Designing a minibinder against cytochrome C554

The site on this alphaproteobacterial cytochrome C554 posed a problem of both shape and charge. Its helices are rich in glycine and alanine, which leave shallow surfaces with few side chains to grip, and both acidic and basic residues lie around them. A binder had to cover the nonpolar parts while accommodating the charges. All structures and outcomes here were computed rather than measured, so the effects on binding may be mistaken.

Target sequence: MTFKNFLIAGIVGATMIASSSALRADEAAEKAAEARQSVMQLYAFNLGLLGGMAKGAVEYDAESAQAAATNLHTLASMNQMTMWIPGSGLDVLGDETDALPAIWEADSKVMDHAQELVDATAAIETAAGAGIEELRGAMQPVGKACGGCHELYRQKD

Starting binder sequence: MSKKEEKLEALDRIEKAAEEFYKSDDSEEATKEILKAIDDFKNVVAGENDEETDEFLDDIKETFKKPDIDTFDSYFALGKMEDFVEEARKSQ

Co-folded model of the target and the binder:
Amino acid sequence: MTFKNFLIAGIVGATMIASSSALRADEAAEKAAEARQSVMQLYAFNLGLLGGMAKGAVEYDAESAQAAATNLHTLASMNQMTMWIPGSGLDVLGDETDALPAIWEADSKVMDHAQELVDATAAIETAAGAGIEELRGAMQPVGKACGGCHELYRQKD
Amino acid sequence: MSKKEEKLEALDRIEKAAEEFYKSDDSEEATKEILKAIDDFKNVVAGENDEETDEFLDDIKETFKKPDIDTFDSYFALGKMEDFVEEARKSQ
Repeated sequence: MTFKNFLIAGIVGATMIASSSALRADEAAEKAAEARQSVMQLYAFNLGLLGGMAKGAVEYDAESAQAAATNLHTLASMNQMTMWIPGSGLDVLGDETDALPAIWEADSKVMDHAQELVDATAAIETAAGAGIEELRGAMQPVGKACGGCHELYRQKD
Repeated sequence: MSKKEEKLEALDRIEKAAEEFYKSDDSEEATKEILKAIDDFKNVVAGENDEETDEFLDDIKETFKKPDIDTFDSYFALGKMEDFVEEARKSQ
């Protein structure tokens, strides 16, 4: 076996190893993105119920409003670090996520928006079961926190 | 009044229209006020030639014009718009 043939086999082997490592890293990033998308779906469900009540599309019910608001605050208060690992943005995953790489930059304001959402959901948790007018008033800070982050850190369709 | 003051007043009208949207169960009338407030602001800043801001505001307007807009979409668009107003005031 010539030295030339050994080098060709080595190059192929290294390519296969590198490809396997990239696929595994890509898989971990995909699972993180899937997990945070599931969290976003839970936000959307509970916020949609509260918004439907606030706008009269769904009849206001204090117990249901309280439960939805408590769910929003619980979700906002979770430690989400393992779902936002570096390398899980659209620059790596493409169409599998809308998360912009700016989220992970040193000047990112994503944590400021996360704290804004924690504060807004704490307020709506107090207000939602108190009456329709209290619910309506507390929707605004929640909407602002959600929209502000998505404008800066989510790819537009 | 000065152009800076006109711009700040137009931002105030956008913010007020957003606040009334949250408080109102009449989404059609509140939407009209939002669209008007955005158009007033665009007229005030027309000479600035800020394509990014124009595109952003046009996207907000198109969201509110959708016949099938739901509450979730409207609240998200309002949130984007309110954050824009806050940042625009800081730059004045």

The 92-residue binder initially made most of its contacts through helix 4. Its Phe72, Tyr75 and Phe76 lay against target residues including Leu47, Met139 and Cys146, respectively, while its Asp83 and Glu86 formed salt bridges with target Lys144. Helix 1 and the following loop reached target Lys55, Arg136 and Gln140. Each mutant was made from, and compared with, the best design so far.

Mutant 1. Phe76Leu/Asp83Glu was predicted to stabilize the complex. Binder Leu76 touched target Cys146 and His150, as the phenylalanine had, and binder Glu83 kept the salt bridge to target Lys144 and the contact with Gly148. The partners were unchanged, so they did not explain the gain. Leucine may have fitted the shallow surface more easily, or the longer acid may have reached the lysine more comfortably. Both substitutions were carried forward.

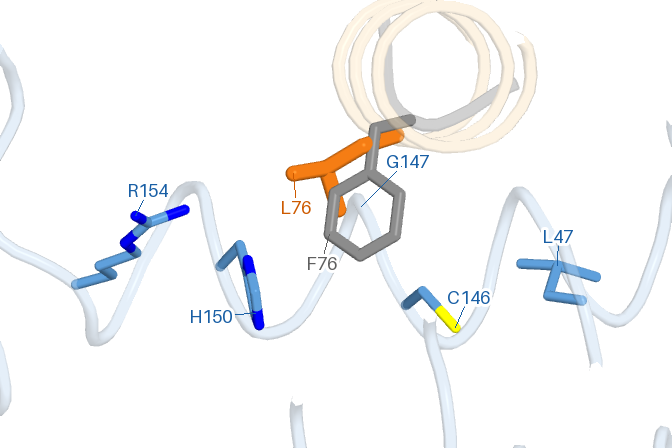
Phe76Leu near target Cys146 and His150, with the old side chain in gray, the new one in orange and target residues in blue. These views use one predicted model apiece and draw its polar contacts as dashes; some don't hold up in repeat predictions, and the text doesn't count them.

Mutant 2. Leu76Phe/Glu83Gly ranked far lower. The restored phenylalanine added target Gly147 to its contacts, but binder Gly83 lost both the Lys144 salt bridge and the Gly148 contact. Removing a charge pair and placing flexible glycine in a helix were plausible costs, although the ring at position 76 could also have contributed.

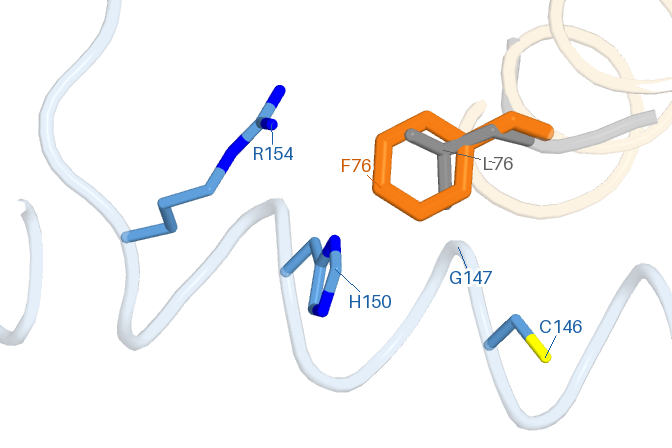
Leu76Phe beside target Cys146, Gly147 and His150.

Mutant 3. The predicted effect of Phe56Val/Leu76Lys was negative. Binder Val56 still touched target Glu151. Binder Lys76 kept target His150 but lost Cys146 and brought its positive charge close to Arg154, while binder Asp59 now lay near the similarly charged target Glu151. Trading a nonpolar contact for charge repulsion probably accounted for some of the loss.

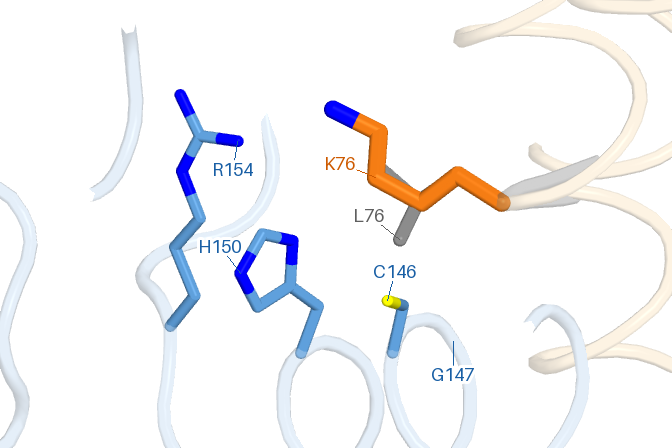
Leu76Lys with target Cys146, His150 and Arg154.

Mutant 4. Glu19Asp/Asp25Glu was predicted to be neutral. Shortening binder residue 19 removed a faint contact with target Gln140. Binder Asp25 only grazed the target in the best design so far, whereas the longer Glu25 lay against target Lys55, Gly56 and Arg136 and formed a salt bridge with the arginine. An exposed charge pair may have offered little over contact with water. Neither substitution was kept.

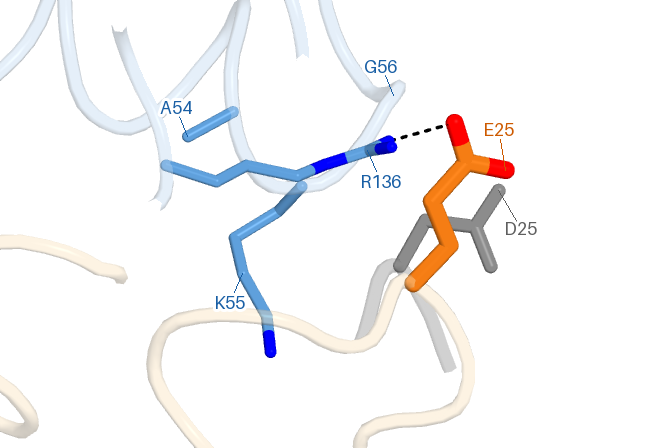
Asp25Glu among target Ala54, Lys55, Gly56 and Arg136.

Mutant 5. Tyr75Lys/Gly79Ala/Glu83Ala/Glu86Asp was predicted to be strongly deleterious, and the binder could not be placed reliably. Binder Tyr75 had covered target Gly51 and Met139, Gly79 had skimmed the target helix from Gly143 to Gly148, and Glu83 and Glu86 had paired with target Lys144. The mutant put charge on a nonpolar patch, added bulk at a close approach, removed one acid and shortened the other. Any of these could have been responsible.

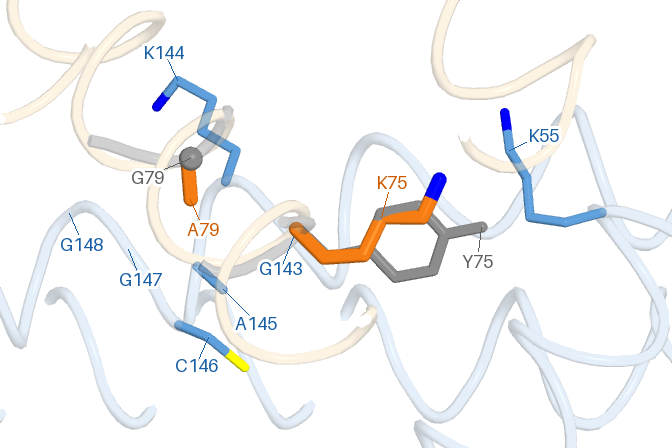
Tyr75Lys and Gly79Ala laid onto the earlier design's pose, with target Lys55 and Gly143 through Gly148.

Mutant 6. Tyr22Phe/Leu76Phe ranked much lower. Binder residue 22 still met target Met139 and Gln140, and residue 76 still met Cys146 and His150, so the contacts offered no explanation. Phe76 had also appeared in mutant 2, which cast suspicion on the ring, but the loss of the Tyr22 hydroxyl could not be excluded.

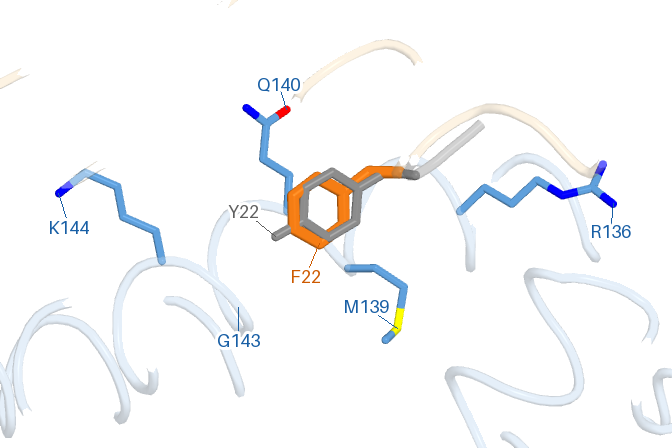
Tyr22Phe near target Arg136, Met139 and Gln140.

Mutant 7. Asp25Leu/Leu76Tyr was predicted to destabilize the complex severely, and no dependable binding arrangement emerged. Binder Asp25 had lightly touched target Ala54, Lys55 and Arg136, a largely basic setting with little obvious use for leucine. Tyrosine at binder position 76 may also have been too large for the space that leucine occupied against target Cys146 and His150.

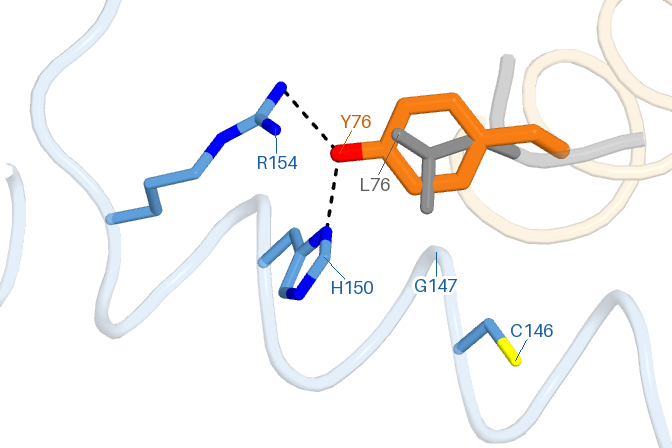
Leu76Tyr with target Cys146, Gly147, His150 and Arg154.

Mutant 8. For Lys23Glu/Asp25Gln/Leu76Tyr/Gly79Thr, the predicted effect was strongly negative, and the binder's position was uncertain. Binder Lys23 and Asp25 had made only marginal contacts around target Arg136. The likelier trouble lay in helix 4, where a tyrosine ring and a branched threonine added bulk facing the target's glycine-rich helix, though neither was tested alone.

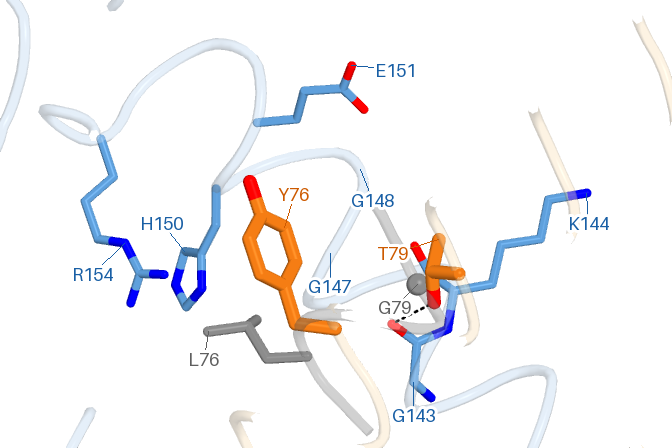
Leu76Tyr and Gly79Thr near target Gly143, Lys144, Gly147, Gly148 and His150.

Mutant 9. Gly79Ser/Glu82Gly also ranked far lower and gave no trustworthy model of the complex. Binder Glu82 had rested against target Lys144, and glycine there could have loosened the helix as well as removing that contact. Binder Gly79 faced target Gly143 and Gly147. Opposed glycines let helices approach closely, so even serine may have been too big.

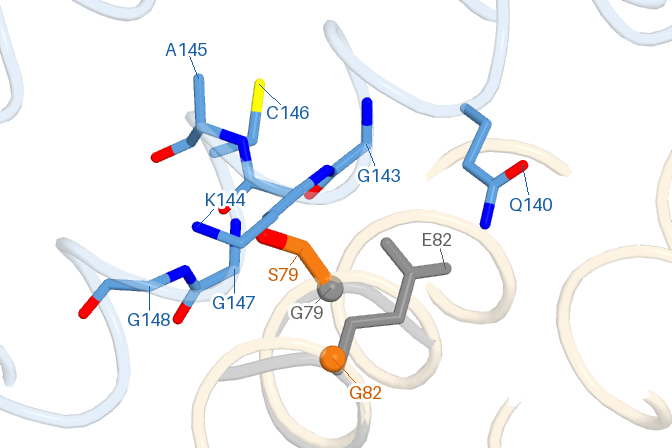
Gly79Ser and Glu82Gly laid onto the earlier design's pose, with target Gln140 and Gly143 through Gly148.

Mutant 10. Phe72Tyr/Ser74Ile/Tyr75Val/Glu82Ser was predicted to be beneficial. Binder Tyr72 stayed against target Ala44 and Leu47, Ile74 brushed target Lys55, and Ser82 kept the Lys144 contact while donating or accepting a hydrogen bond at target Gln140. Binder Val75 retained target Met139 and exchanged Gly51 for Leu47, a good nonpolar match.

Contacts shifted elsewhere too. Binder Tyr22 gained target Ala54 and Lys55 and a backbone hydrogen bond with Arg136. Binder Phe21 and Ser24 lost their backbone hydrogen bonds with target Lys55, and Leu76 lost target His150. The smaller residue at 75 may have let the binder settle differently, but this mutant could not apportion credit. All four substitutions were carried forward.

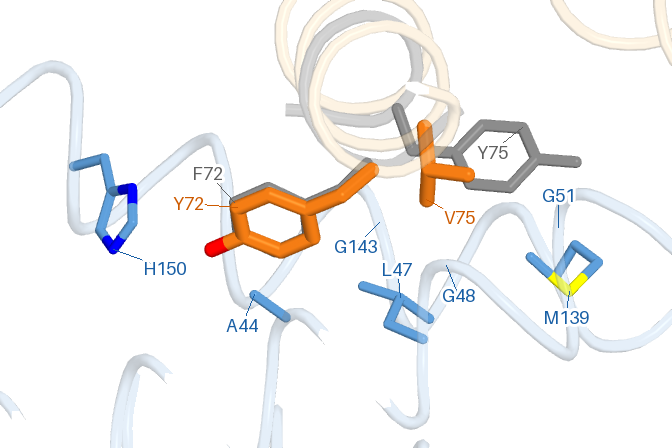
Tyr75Val and Phe72Tyr with target Ala44, Leu47, Gly51 and Met139.

Mutant 11. Ser2Thr/Ser82Glu ranked about level with the best design so far. Binder residue 2 made no lasting target contact in either form. Glu82 gave up the hydrogen bond to target Gln140 but still lay against Lys144, suggesting that this bond mattered little. The substitutions were not retained.

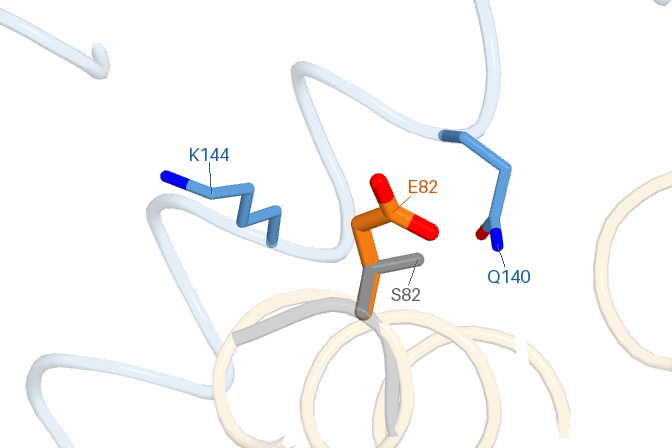
Ser82Glu beside target Gln140 and Lys144.

Mutant 12. Glu55Lys/Val75Tyr was predicted to destabilize the complex. Binder residue 55 stayed clear of the target. Binder Tyr75 left target Leu47 and lay against Gly51, Lys55 and Met139. The wider changes of mutant 10 were reversed: binder Tyr22 lost its added contacts, Phe21 and Ser24 again bonded to target Lys55, and Leu76 regained target His150. Position 75 therefore appeared to control the choice between the two arrangements.

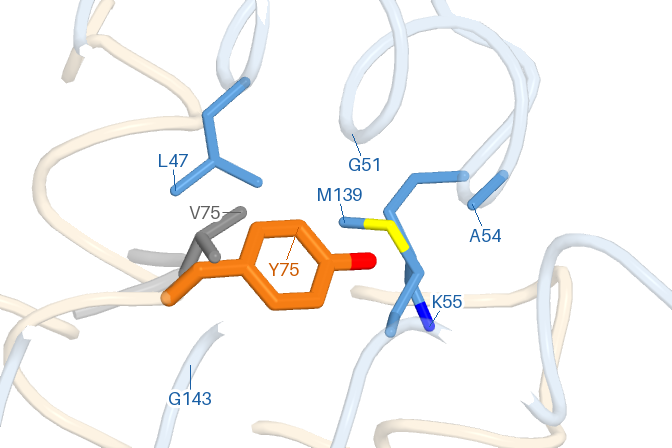
Val75Tyr among target Leu47, Gly51, Lys55 and Met139.

Mutant 13. The predicted effect of Lys23Tyr/Ile38Ala was positive. Binder Lys23 had only grazed target Arg136, whereas Tyr23 lay against it and formed a hydrogen bond to the backbone of target Gly137. An aromatic ring is a more suitable neighbor for arginine than another positive charge. Residue 38 of the binder had no lasting target contact, so Tyr23 was the likelier source of the gain, though an effect through the binder's fold remained possible. Both were carried forward.

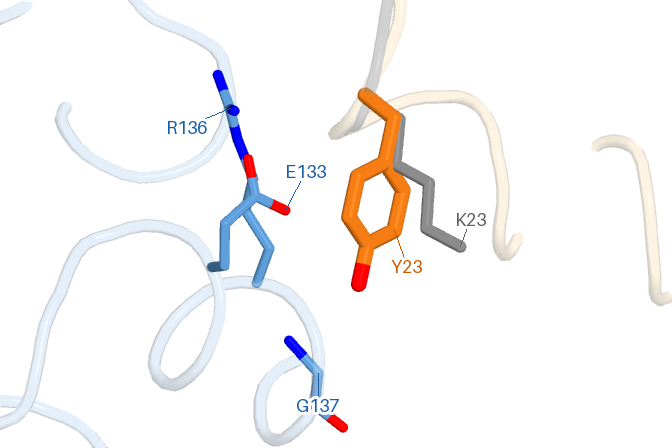
Lys23Tyr with target Glu133, Arg136 and Gly137.

Mutant 14. Val75Tyr/Ser82Glu ranked lower. Binder Glu82 kept both the Gln140 hydrogen bond and the Lys144 contact on the target. Tyr75 again exchanged target Leu47 for Gly51, and binder Tyr22 again lost its added contacts as Phe21 and Ser24 bonded to target Lys55. Binder Tyr23 gained contact with target Gly137. Since Ser82Glu had been tolerated in mutant 11, Tyr75 was the probable cause.

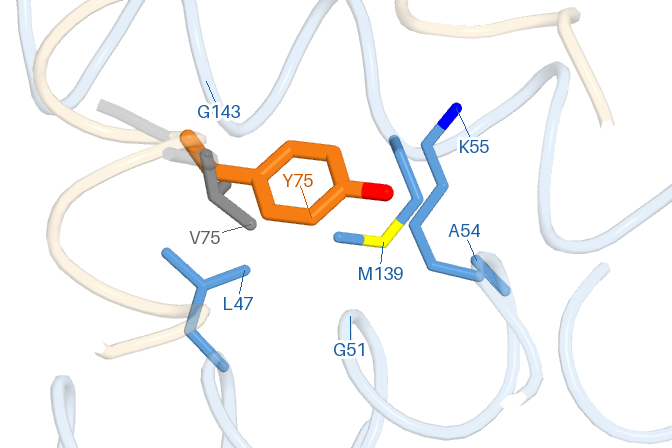
Val75Tyr near target Leu47, Gly51, Ala54 and Met139.

Mutant 15. Val75Tyr/Glu83Leu was predicted to be highly deleterious. Tyr75 came with the same rearrangement as in mutant 14. Binder Leu83 touched target Gly148, Glu151 and Leu152 and no longer placed an acid near target Glu116, but it could not pair with Lys144. The drop exceeded that of mutant 14, suggesting that the salt bridge outweighed both the new contacts and the relief of repulsion.

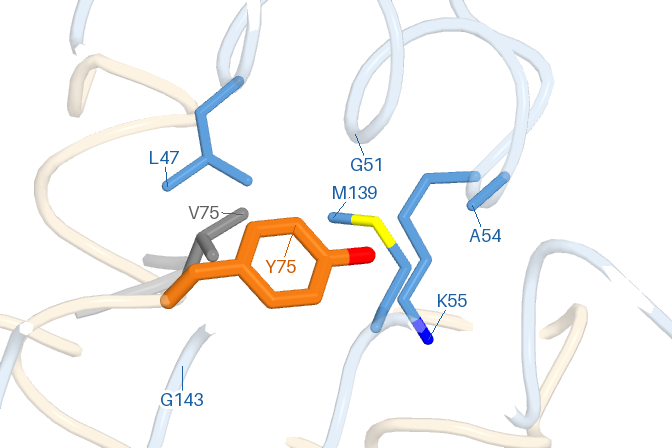
Val75Tyr with target Leu47, Gly51, Lys55 and Met139.

Mutant 16. Asp59Ser/Val75Arg ranked far lower, with no reliable placement of the binder. Binder Asp59 had only a slight contact with target Lys156. Arginine seemed the greater liability, since it put a long, charged side chain where valine had met target Leu47 and Met139, not far from target Lys55.

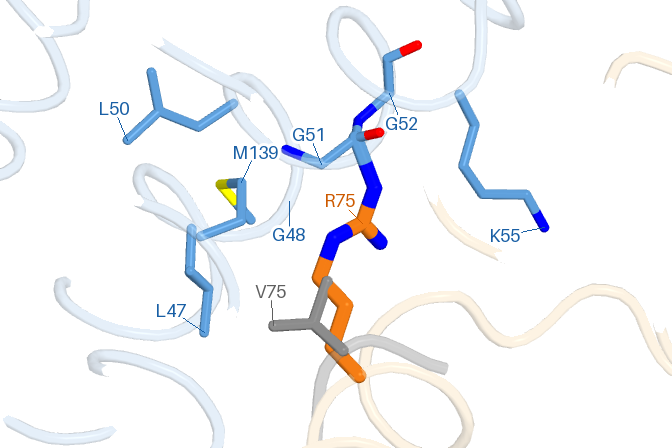
Val75Arg among target Leu47, Gly51, Lys55 and Met139.

Mutant 17. Val75Ser/Gly79Gln had a strongly negative predicted effect, and the binding geometry was left unresolved. Serine offered little nonpolar surface to target Leu47 and Met139. Glutamine needed room where binder Gly79 had passed close to target Gln140, Gly143 and Lys144. Either change could have disrupted the fit.

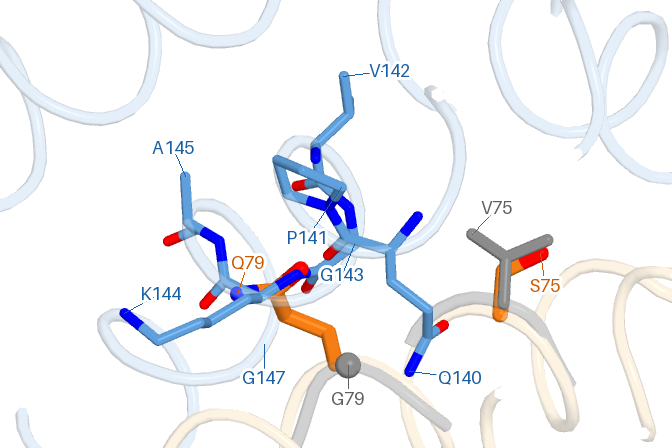
Val75Ser and Gly79Gln laid onto the earlier design's pose, with target Gln140, Gly143, Lys144 and Gly147.

Mutant 18. Val75Tyr/Glu83Arg was predicted to destabilize the complex greatly. Tyr75 was again accompanied by the loss of binder Tyr22's added contacts. Binder Arg83 touched target Gly148 and Leu152 but lost the salt bridge to Lys144. As with leucine, the large drop pointed to a need for an acid here, despite the nearby target Glu116.

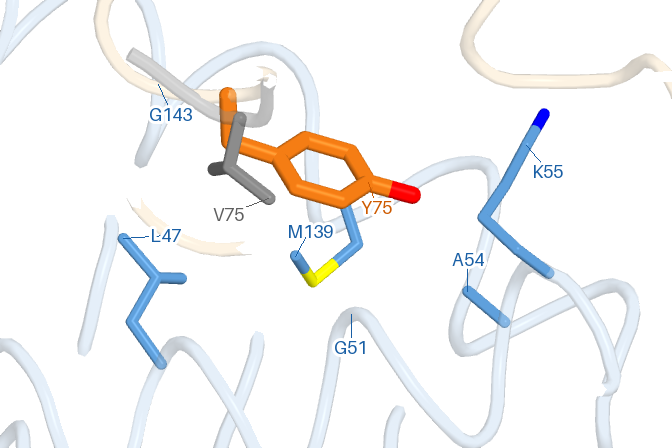
Val75Tyr beside target Leu47, Gly51, Ala54, Lys55 and Met139.

The best design overall was mutant 13, which ranked far higher than the start and had a confidently predicted interface. It carried Lys23Tyr/Ile38Ala/Phe72Tyr/Ser74Ile/Tyr75Val/Phe76Leu/Glu82Ser/Asp83Glu.

Final binder sequence: MSKKEEKLEALDRIEKAAEEFYYSDDSEEATKEILKAADDFKNVVAGENDEETDEFLDDIKETFKKPDIDTYDIVLALGKMSEFVEEARKSQ

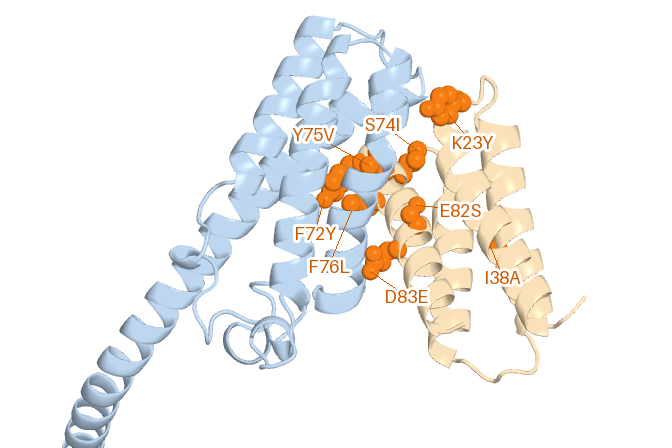
The final complex, with the target in pale blue, the binder in pale orange and side chains that differ from the start as orange spheres.

The predictions favored a binder whose helix 4 lay close to the target with compact side chains at its center: valine at 75 against target Leu47 and Met139, leucine at 76 against Cys146, and glycine at 79 facing the glycine-rich helix. Aromatic residues suited the edges, with binder Tyr72 on target Ala44 and Leu47, Tyr22 reaching from Lys55 to Gln140, and Tyr23 against Arg136. Among the charges, the predictions favored an acid at binder position 83 to pair with target Lys144. Binder Glu86 shared that lysine and Lys80 paired with target Glu151, though their separate contributions were not established. Position 82 accepted serine or glutamate.

The predictions argued against rings or positive charges at binder positions 75 and 76, any side chain at 79, and removal of the acid at 83. Every substitution was made alongside others, so these preferences were inferred from recurring patterns, with the clearest support for valine over tyrosine at 75 and for keeping the salt bridge from 83 to target Lys144.